# Side-chain replacements in a nanobody against UPF0297 protein lp_2275

The target is UPF0297 protein lp_2275, a small bacterial protein. The site considered here spans helices and adjoining loops, and presents a mixture of aromatic, aliphatic, polar and charged side chains.

Target sequence: MSSLDKTMYFDFDNDSVKDVHDTLTTVYEALQEKGYNPINQIVGYLLSGDPAYIPRLKDARNLIRKHQRDEIIEELVKSYLKADKDVDA

The binder is a nanobody (VHH) of 121 residues, with the starting sequence: EVQLLESGGGLVQPGGSLRLSCAASGFTFSEAFMSWVRQAPGKGPEWVSGIEGIYGSTYYADSVKGRFTISRDNSKNTLYLQMNSLRAEDTAVYYCAKGVPDYDDFYFDYRGQGTLVTVSS

Structure prediction before any mutation:
């Protein structure tokens, strides 16, 4: 691996962060509209891998399936730890 | 493959009680969101109740709230519906189903064959 590849600041695409955020927002709204506890259903999906936790309303089931579950979990962990840092600063 | 088998249906008088059971296999039952759906003669399907696997939260249609109780026994891979204070309007074929109610495959791909409940005087 060349050192030039390590220094390229465009190797990472912030669009995946926005996509996960937009997906979870839409999924949350669909779940809330259907009267579920949205956090419980999203956690149920993430832990089980079963998309049947997520309704089809607003295309939510298809949207959440666009991402690998570990990708979603990684983005949630990153966002939480960054938000704690920003608050403390 | 997902397999669901309902039992416990029958003929009961108004005001009576029945307990439905659903034996499940082919998936991790303890983690699944499970539902009961019913279809009365000549009508479309109606979602009755649901229970999620992780937190155990329960959900009920307004038409059955306070009369029906959904439960699960993860050690037996079995879903239950306790139906009390039954009314003629509860007459239907009752299906055990995997997933939330707005899923059309829910009625064809991930439900059992059903058990008939008839409430008649």
């Amino acid at each position: 691996m060349s050192s030039l590849d390590k220094t390229m600041y465009f190797d990472f695409d912030n669009d995946s962060v926005k996509d996960v955020h937009d997906t979870l927002t839409t999924v949350y709204e669909a779940l809330q509209e259907k009267g579920y506890n949205p956090i419980n259903q999203i956690v149920g999906y993430l832990l089980s891998g079963d998309p049947a936790y997520i309704p089809r309303l607003k295309d939510a089931r298809n949207l959440i399936r666009k991402h690998q579950r570990d990708e979603i979990i990684e983005e949630l962990v990153k966002s939480y730890l960054k938000a704690d840092k920003d608050v403390d600063a | 493959e997902v397999q669901l088998l309902e039992s416990g249906g029958g003929l009961v008088q108004p005001g009576g009680s029945l307990r439905l059971s659903c034996a499940a296999s082919g998936f991790t039952f303890s983690e699944a969101f499970m539902s009961w759906v019913r279809q009365a003669p000549g009508k479309g399907p109606e979602w009755v109740s649901g229970i999620e696997g992780i937190y155990g939260s329960t959900y009920y249609a307004d038409s059955v709230k306070g009369r029906f109780t959904i439960s699960r026994d993860n050690s037996k891979n079995t879903l239950y519906l306790q139906m009390n204070s039954l009314r003629a309007e509860d007459t239907a074929v009752y299906y055990c189903a995997k997933g939330v109610p707005d899923y059309d495959d829910f009625y064809f791909d991930y439900r059992g064959q059903g058990t008939l409940v008839t409430v008649s005087s």

All structures and binding changes described here are computed predictions, not laboratory measurements. Residues are numbered sequentially along each chain rather than by an antibody scheme. Each step makes replacements in the binding loops (CDR1, CDR2 and CDR3) of the best design so far, called the template, and is judged against it.

## Step 1: Phe33→Pro and Ser57→Asp

Binder Phe33, in CDR1, rests against target Tyr36, Gln41 and Tyr53, while binder Ser57, in CDR2, hydrogen-bonds to target Asn40. With proline and aspartate in their places, the predicted result is a large loss of binding relative to the template.

The variant cannot be placed reliably on the target and is discarded. Proline removes an aromatic ring and constrains the backbone, while aspartate adds a charge; either could be responsible.

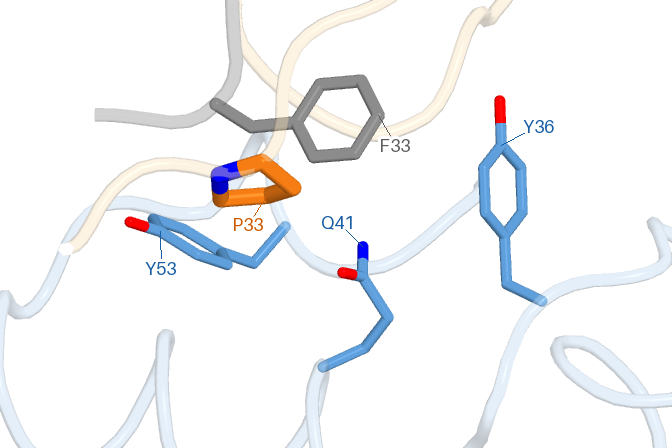
Phe33→Pro, with the old side chain in gray, the new one in orange, and target Tyr36, Gln41 and Tyr53 in blue. In every panel, a dashed line is a polar contact in that particular model; the description keeps to bonds found in a majority of the models.

## Step 2: Tyr55→Trp

Binder Tyr55, in CDR2, lies against target Asn40 and Val43. Replacing it with tryptophan is predicted to weaken affinity.

No dependable model of the complex emerges, but the larger indole may fit this helical surface less well than a single ring. Tyrosine stays.

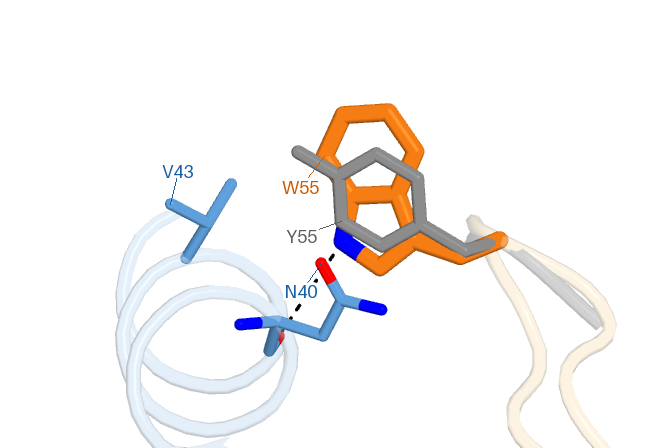
Tyr55→Trp beside target Asn40 and Val43.

## Step 3: Tyr103→Gln

Binder Tyr103, in CDR3, leans on target Arg56. Glutamine is expected to make the nanobody neither a tighter nor a looser binder than the template.

The new side chain only grazes target Lys34, and binder Val100 gains packing against target Ala52. The ring therefore seems dispensable, or its loss is offset by that adjustment. The replacement is not carried forward.

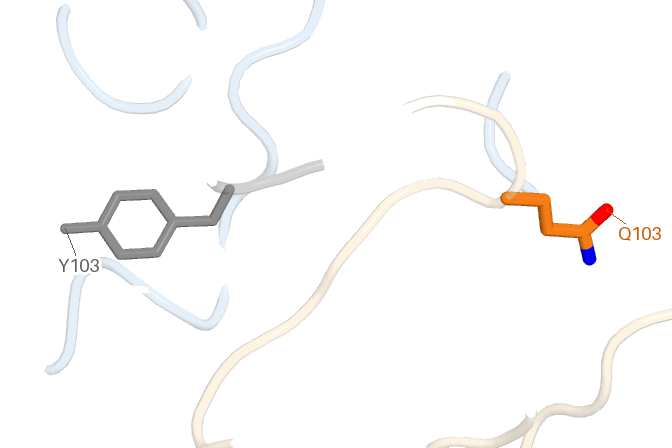
Tyr103→Gln, with the old binder laid onto the new pose and no target residue near enough to draw.

## Step 4: Ala32→Met

Binder Ala32, in CDR1, makes only glancing contact with target Asp50 and Tyr53. What methionine produces here is weaker predicted binding.

Its contacts cannot be assigned with confidence. A light contact need not mean spare room, and the longer side chain may crowd the interface or its own loop. Alanine is retained.

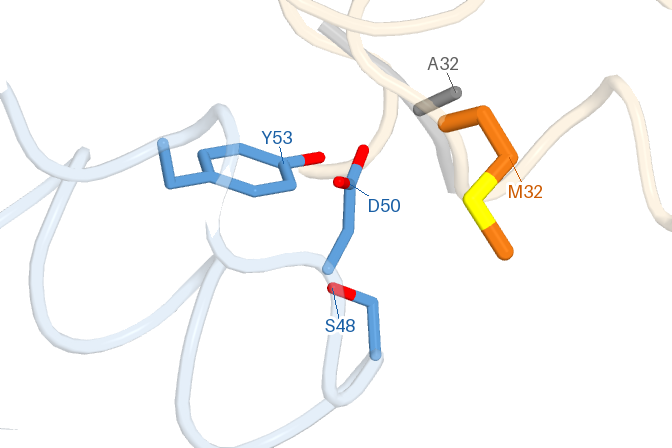
Ala32→Met near target Ser48, Asp50 and Tyr53.

## Step 5: Tyr103→Trp

Tryptophan replaces binder Tyr103, enlarging the ring that meets target Arg56. The computed effect on affinity is detrimental.

The bound arrangement is uncertain. Tryptophan often stacks well on arginine, but since glutamine is tolerated here, the difficulty may be rigid bulk. The template is unchanged.

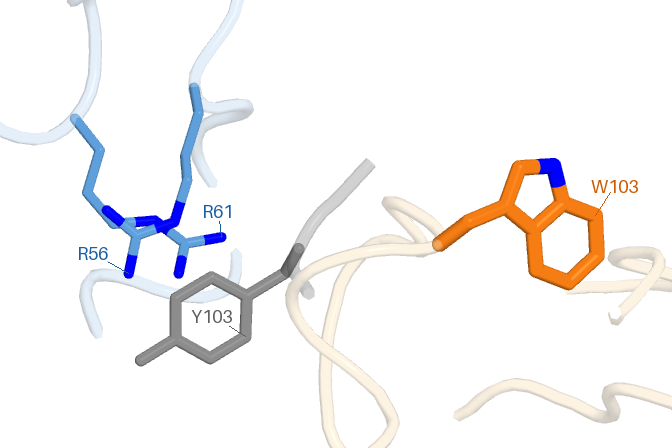
Tyr103→Trp laid onto the earlier design's pose, with target Arg56 and Arg61.

## Step 6: Ile54→Ser and Tyr103→Gln

Binder Ile54, a CDR2 residue touching target Leu47, becomes serine, and binder Tyr103, beside target Arg56, becomes glutamine. The pair leaves the modelled hold on the target much looser.

There is no trustworthy pose to inspect, but step 3 supplies a control, because the glutamine alone is about neutral. The serine is thus the likelier cause, perhaps because a small polar group cannot cover a leucine. Neither replacement is kept.

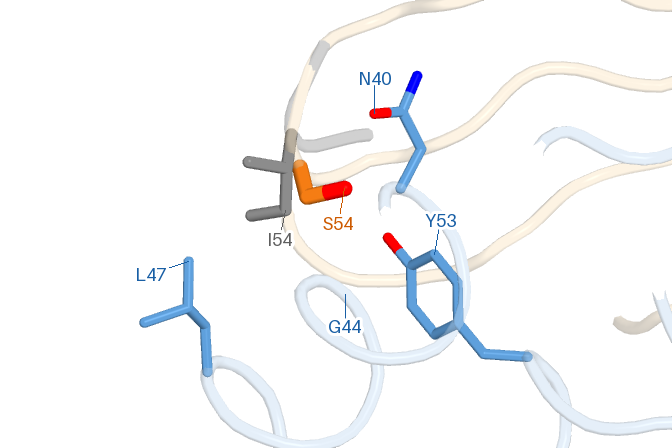
Ile54→Ser among target Asn40, Gly44, Leu47 and Tyr53.

## Step 7: Gly53→Ile and Tyr103→His

Binder Gly53, in CDR2, hydrogen-bonds through its backbone to target Tyr53. It becomes isoleucine, while histidine replaces binder Tyr103 next to target Arg56. When binding is computed, the result is a large loss relative to the template.

The prediction settles on no clear complex. A branched side chain may not fit where glycine brings the backbone close to the target, but neither replacement is tested alone, so the cause remains open. Both are dropped.

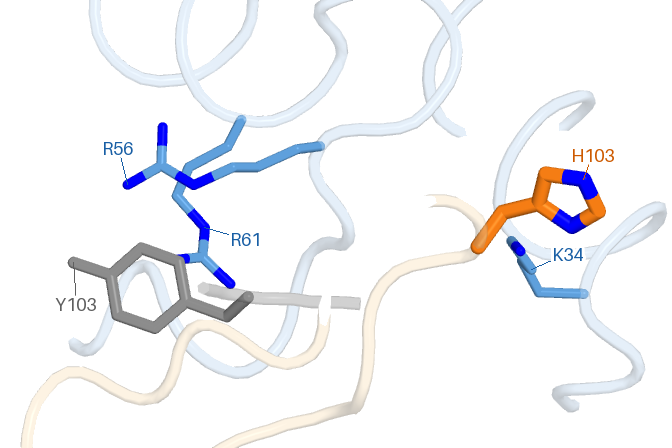
Tyr103→His laid onto the earlier design's pose, with target Lys34, Arg56 and Arg61.

## Step 8: Tyr59→Arg

Binder Tyr59, in CDR2, packs against target Tyr36 and hydrogen-bonds to the backbone of target Asn37. Arginine here weakens the predicted affinity.

The new contacts are unresolved. Arginine can donate hydrogen bonds, but its flexible, charged chain is probably a poor substitute for a ring that holds a hydroxyl in position. The template keeps tyrosine.

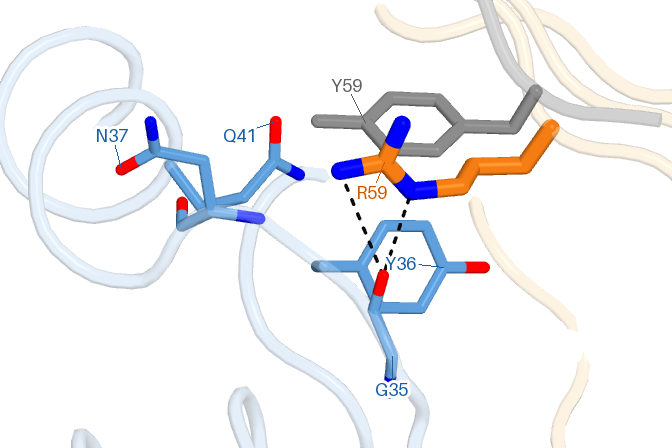
Tyr59→Arg with target Gly35, Tyr36, Asn37 and Gln41.

## Step 9: Glu52→Asp

Binder Glu52, in CDR2, sits against target Tyr53. Aspartate, which has the same charge and one less methylene, is predicted to make the nanobody a tighter binder.

It touches the same tyrosine, so the contacts do not explain the gain. A shorter side chain may simply be easier to accommodate. The Asp52 variant becomes the template.

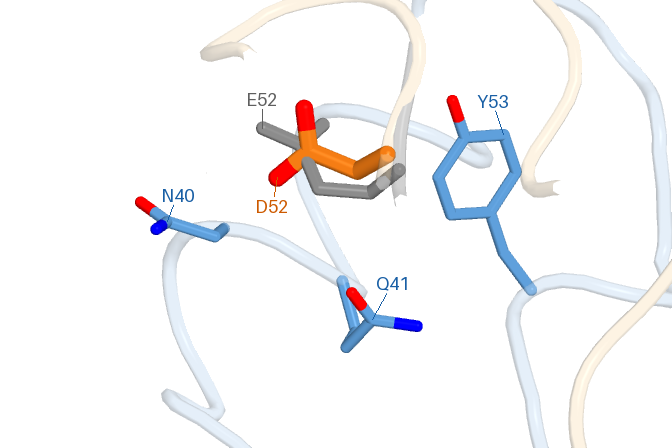
Glu52→Asp beside target Asn40, Gln41 and Tyr53.

## Step 10: Ala32→Met

Methionine is now tried in the new template, where binder Ala32 just brushes target Tyr53. What it produces is much weaker predicted binding.

Again no reliable pose results. A loss in both backgrounds strengthens the inference that this position has little room, and alanine stays.

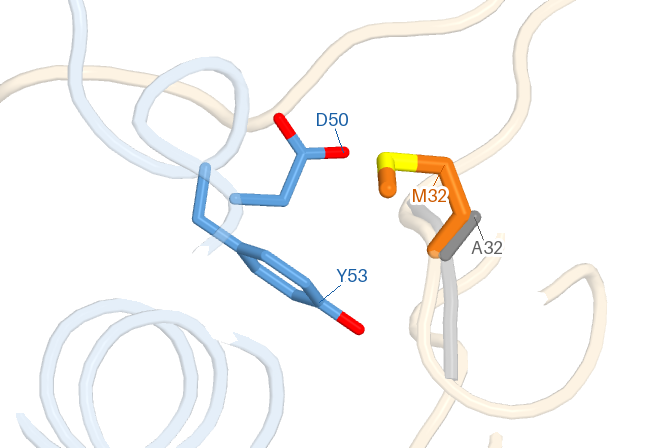
Ala32→Met laid onto the earlier design's pose, with target Asp50 and Tyr53.

## Step 11: Phe33→Leu

Leucine replaces binder Phe33, the ring that contacts target Tyr36, Gln41 and Tyr53. The expected effect on affinity is strongly detrimental.

The variant's position on the target is ill defined. Because leucine is also hydrophobic, the site probably depends on the size and flat face of the aromatic ring, a reading consistent with step 1. Phenylalanine is retained.

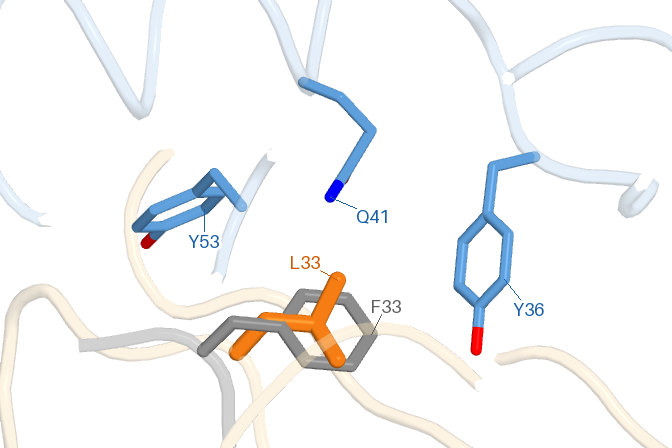
Phe33→Leu among target Tyr36, Gln41 and Tyr53.

## Step 12: Glu31→Leu

Binder Glu31, in CDR1, rests on target Ser48, and its backbone hydrogen-bonds to target Tyr53. Leucine leaves the modelled hold on the target tighter.

Both interactions persist, so the contacts alone give no reason. Leucine may cost less to withdraw from water, or removing a negative charge may help in the neighborhood of target Asp50. Leu31 joins Asp52 in the template.

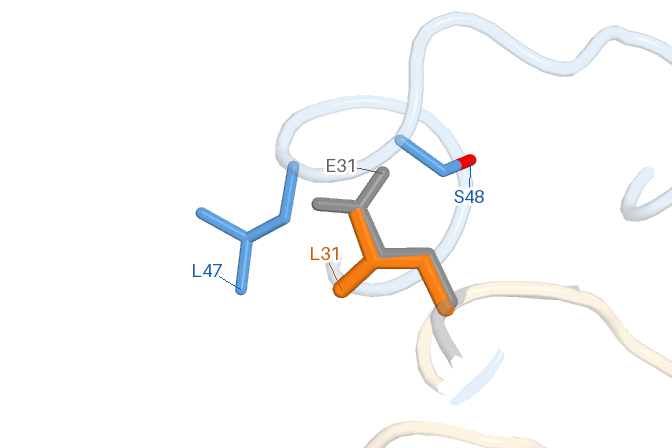
Glu31→Leu next to target Leu47 and Ser48.

## Step 13: Ile54→Leu

Binder Ile54, which meets target Leu47, is exchanged for its isomer leucine. The predicted result for binding is a large loss relative to the template.

Leucine nevertheless reaches both Val43 and Leu47 of the target. Elsewhere, binder Asp102 gains a hydrogen bond to the backbone of target Arg56, and binder Tyr103 loses a contact with target Leu57. These changes do not readily explain so large a loss. Isoleucine's β-branched shape, which serine also lacks, may matter to the fit, and it stays in the template.

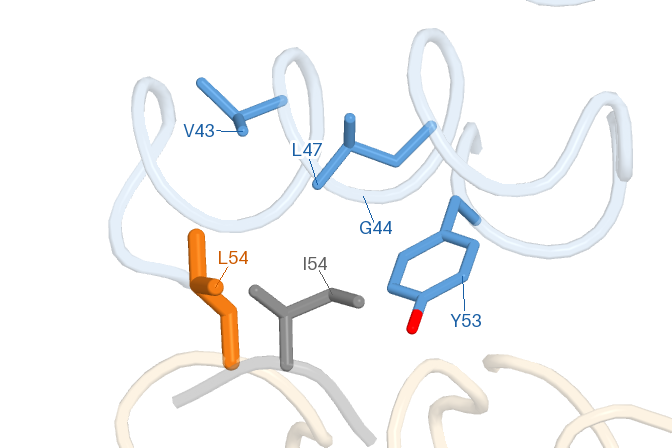
Ile54→Leu with target Val43, Gly44, Leu47 and Tyr53.

## Step 14: Tyr59→Leu

Leucine replaces binder Tyr59, which engages target Tyr36 and the backbone of target Asn37. The change is computed to weaken affinity.

Leucine preserves the packing but has no hydroxyl for the hydrogen bond. Together with step 8, this suggests that the position favors a ring and a well-placed donor in one side chain. The replacement is set aside.

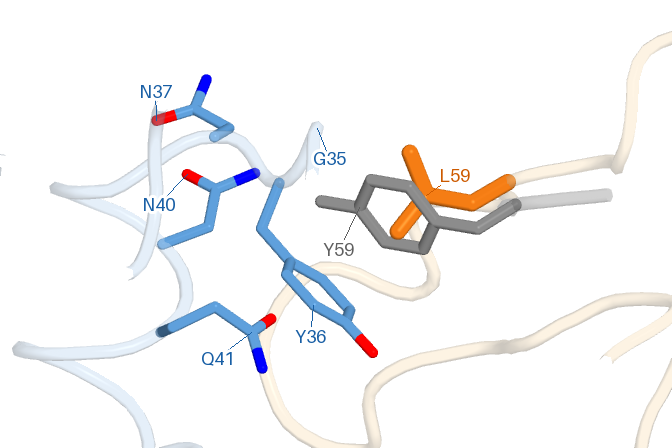
Tyr59→Leu near target Gly35, Tyr36, Asn37, Asn40 and Gln41.

## Step 15: Asp102→Leu

In the current template, binder Asp102 of CDR3 lies against target Arg56 and forms a salt bridge with it. Leucine is expected to make the nanobody a far looser binder.

No convincing complex is obtained. Leucine branches as aspartate does but carries no charge, so the lost pairing with arginine is a plausible cause. Aspartate remains.

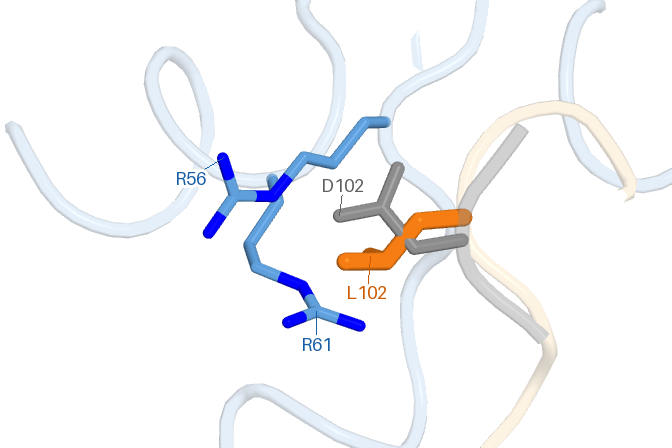
Asp102→Leu beside target Arg56 and Arg61.

## Step 16: Val100→Ile

Binder Val100, in CDR3, nestles against target Tyr36, Tyr53 and Pro55, and shares a backbone-to-backbone hydrogen bond with target Ala52. What isoleucine produces is essentially unaltered predicted binding.

It keeps these contacts and also reaches target Ile54, while binder Asp102 gains a hydrogen bond to the backbone of target Arg56. The site seems to accept the extra carbon without rewarding it, and the template keeps valine.

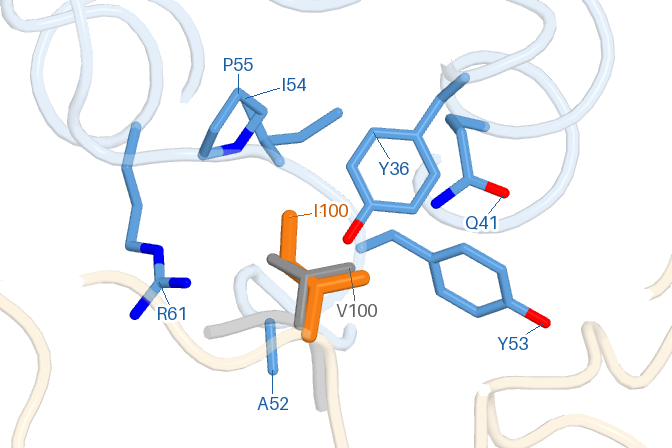
Val100→Ile among target Tyr36, Gln41, Ala52, Tyr53, Ile54, Pro55 and Arg61.

## Step 17: Asp52→Asn and Pro101→Gly

Binder Asp52, against target Tyr53, becomes asparagine. Binder Pro101, a CDR3 residue that scarcely reaches target Tyr36, becomes glycine. The predicted effect on affinity is beneficial.

Binder Asn52 keeps the tyrosine contact and hydrogen-bonds to target Gln41 and the backbone of target Asn40. The backbone of binder Gly101 hydrogen-bonds to target Tyr36. Nearby, binder Val100 gains packing against target Ala52, and binder Asp102 now touches target Pro55 and hydrogen-bonds to the backbone of target Arg56.

An amide can donate hydrogen bonds where a carboxylate cannot, and glycine may let CDR3 settle closer. Neither replacement can be credited separately, and both are carried forward.

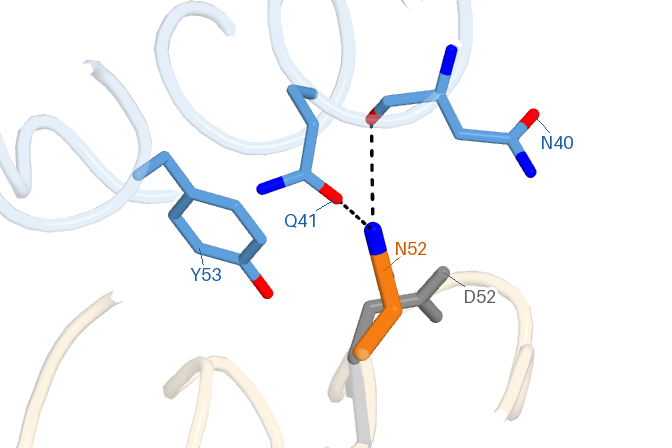
Asp52→Asn with target Asn40, Gln41 and Tyr53.

## The resulting design

The best design carries Glu31→Leu, Glu52→Asn (by way of aspartate) and Pro101→Gly. Its interface is modelled with confidence, and its predicted binding is far better than that of the starting nanobody.

Final sequence: EVQLLESGGGLVQPGGSLRLSCAASGFTFSLAFMSWVRQAPGKGPEWVSGINGIYGSTYYADSVKGRFTISRDNSKNTLYLQMNSLRAEDTAVYYCAKGVGDYDDFYFDYRGQGTLVTVSS

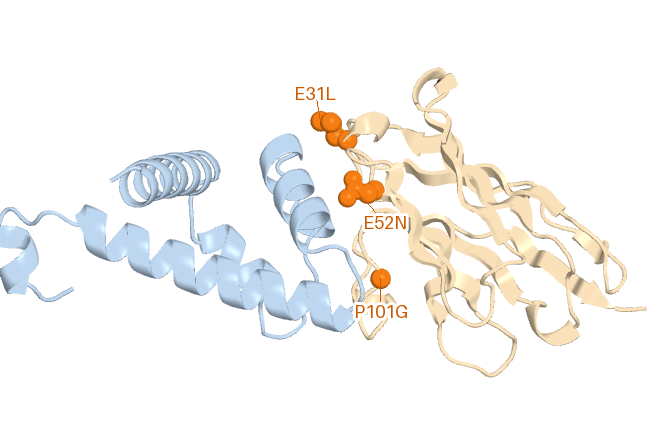
The final complex, with the target in pale blue, the binder in pale orange and the side chains that differ from the start as orange spheres.

## What this target wants from a binder

The predictions favor an interface centered on target Tyr36 and Tyr53, met by an aromatic ring at binder position 33 and by valine or isoleucine at position 100. Along the neighboring helix, they favor binder Ile54 against target Leu47 and binder Tyr55 against target Asn40 and Val43. Binder Tyr59 adds both packing and a hydrogen bond to the target backbone.

In the binder, leucine is preferred to glutamate at position 31, and a short polar side chain suits position 52, with the best result from Asn52 paired with Gly101. Negative charge appears useful opposite the target's arginines. Binder Asp102 is strongly preferred to leucine, and in the final model binder Asp109 forms salt bridges with target Arg56 and Arg61. Binder Lys98 pairs with target Asp50 and binder Tyr107 engages target Arg56, although positions 98, 107 and 109 are untested.

The predictions disfavor methionine at binder position 32, tryptophan at 55 or 103, and leucine at 33, 54 or 59, even where the exchange looks conservative. On this surface, matching shape and well-placed polar groups appear to count for more than added bulk or additional contacts.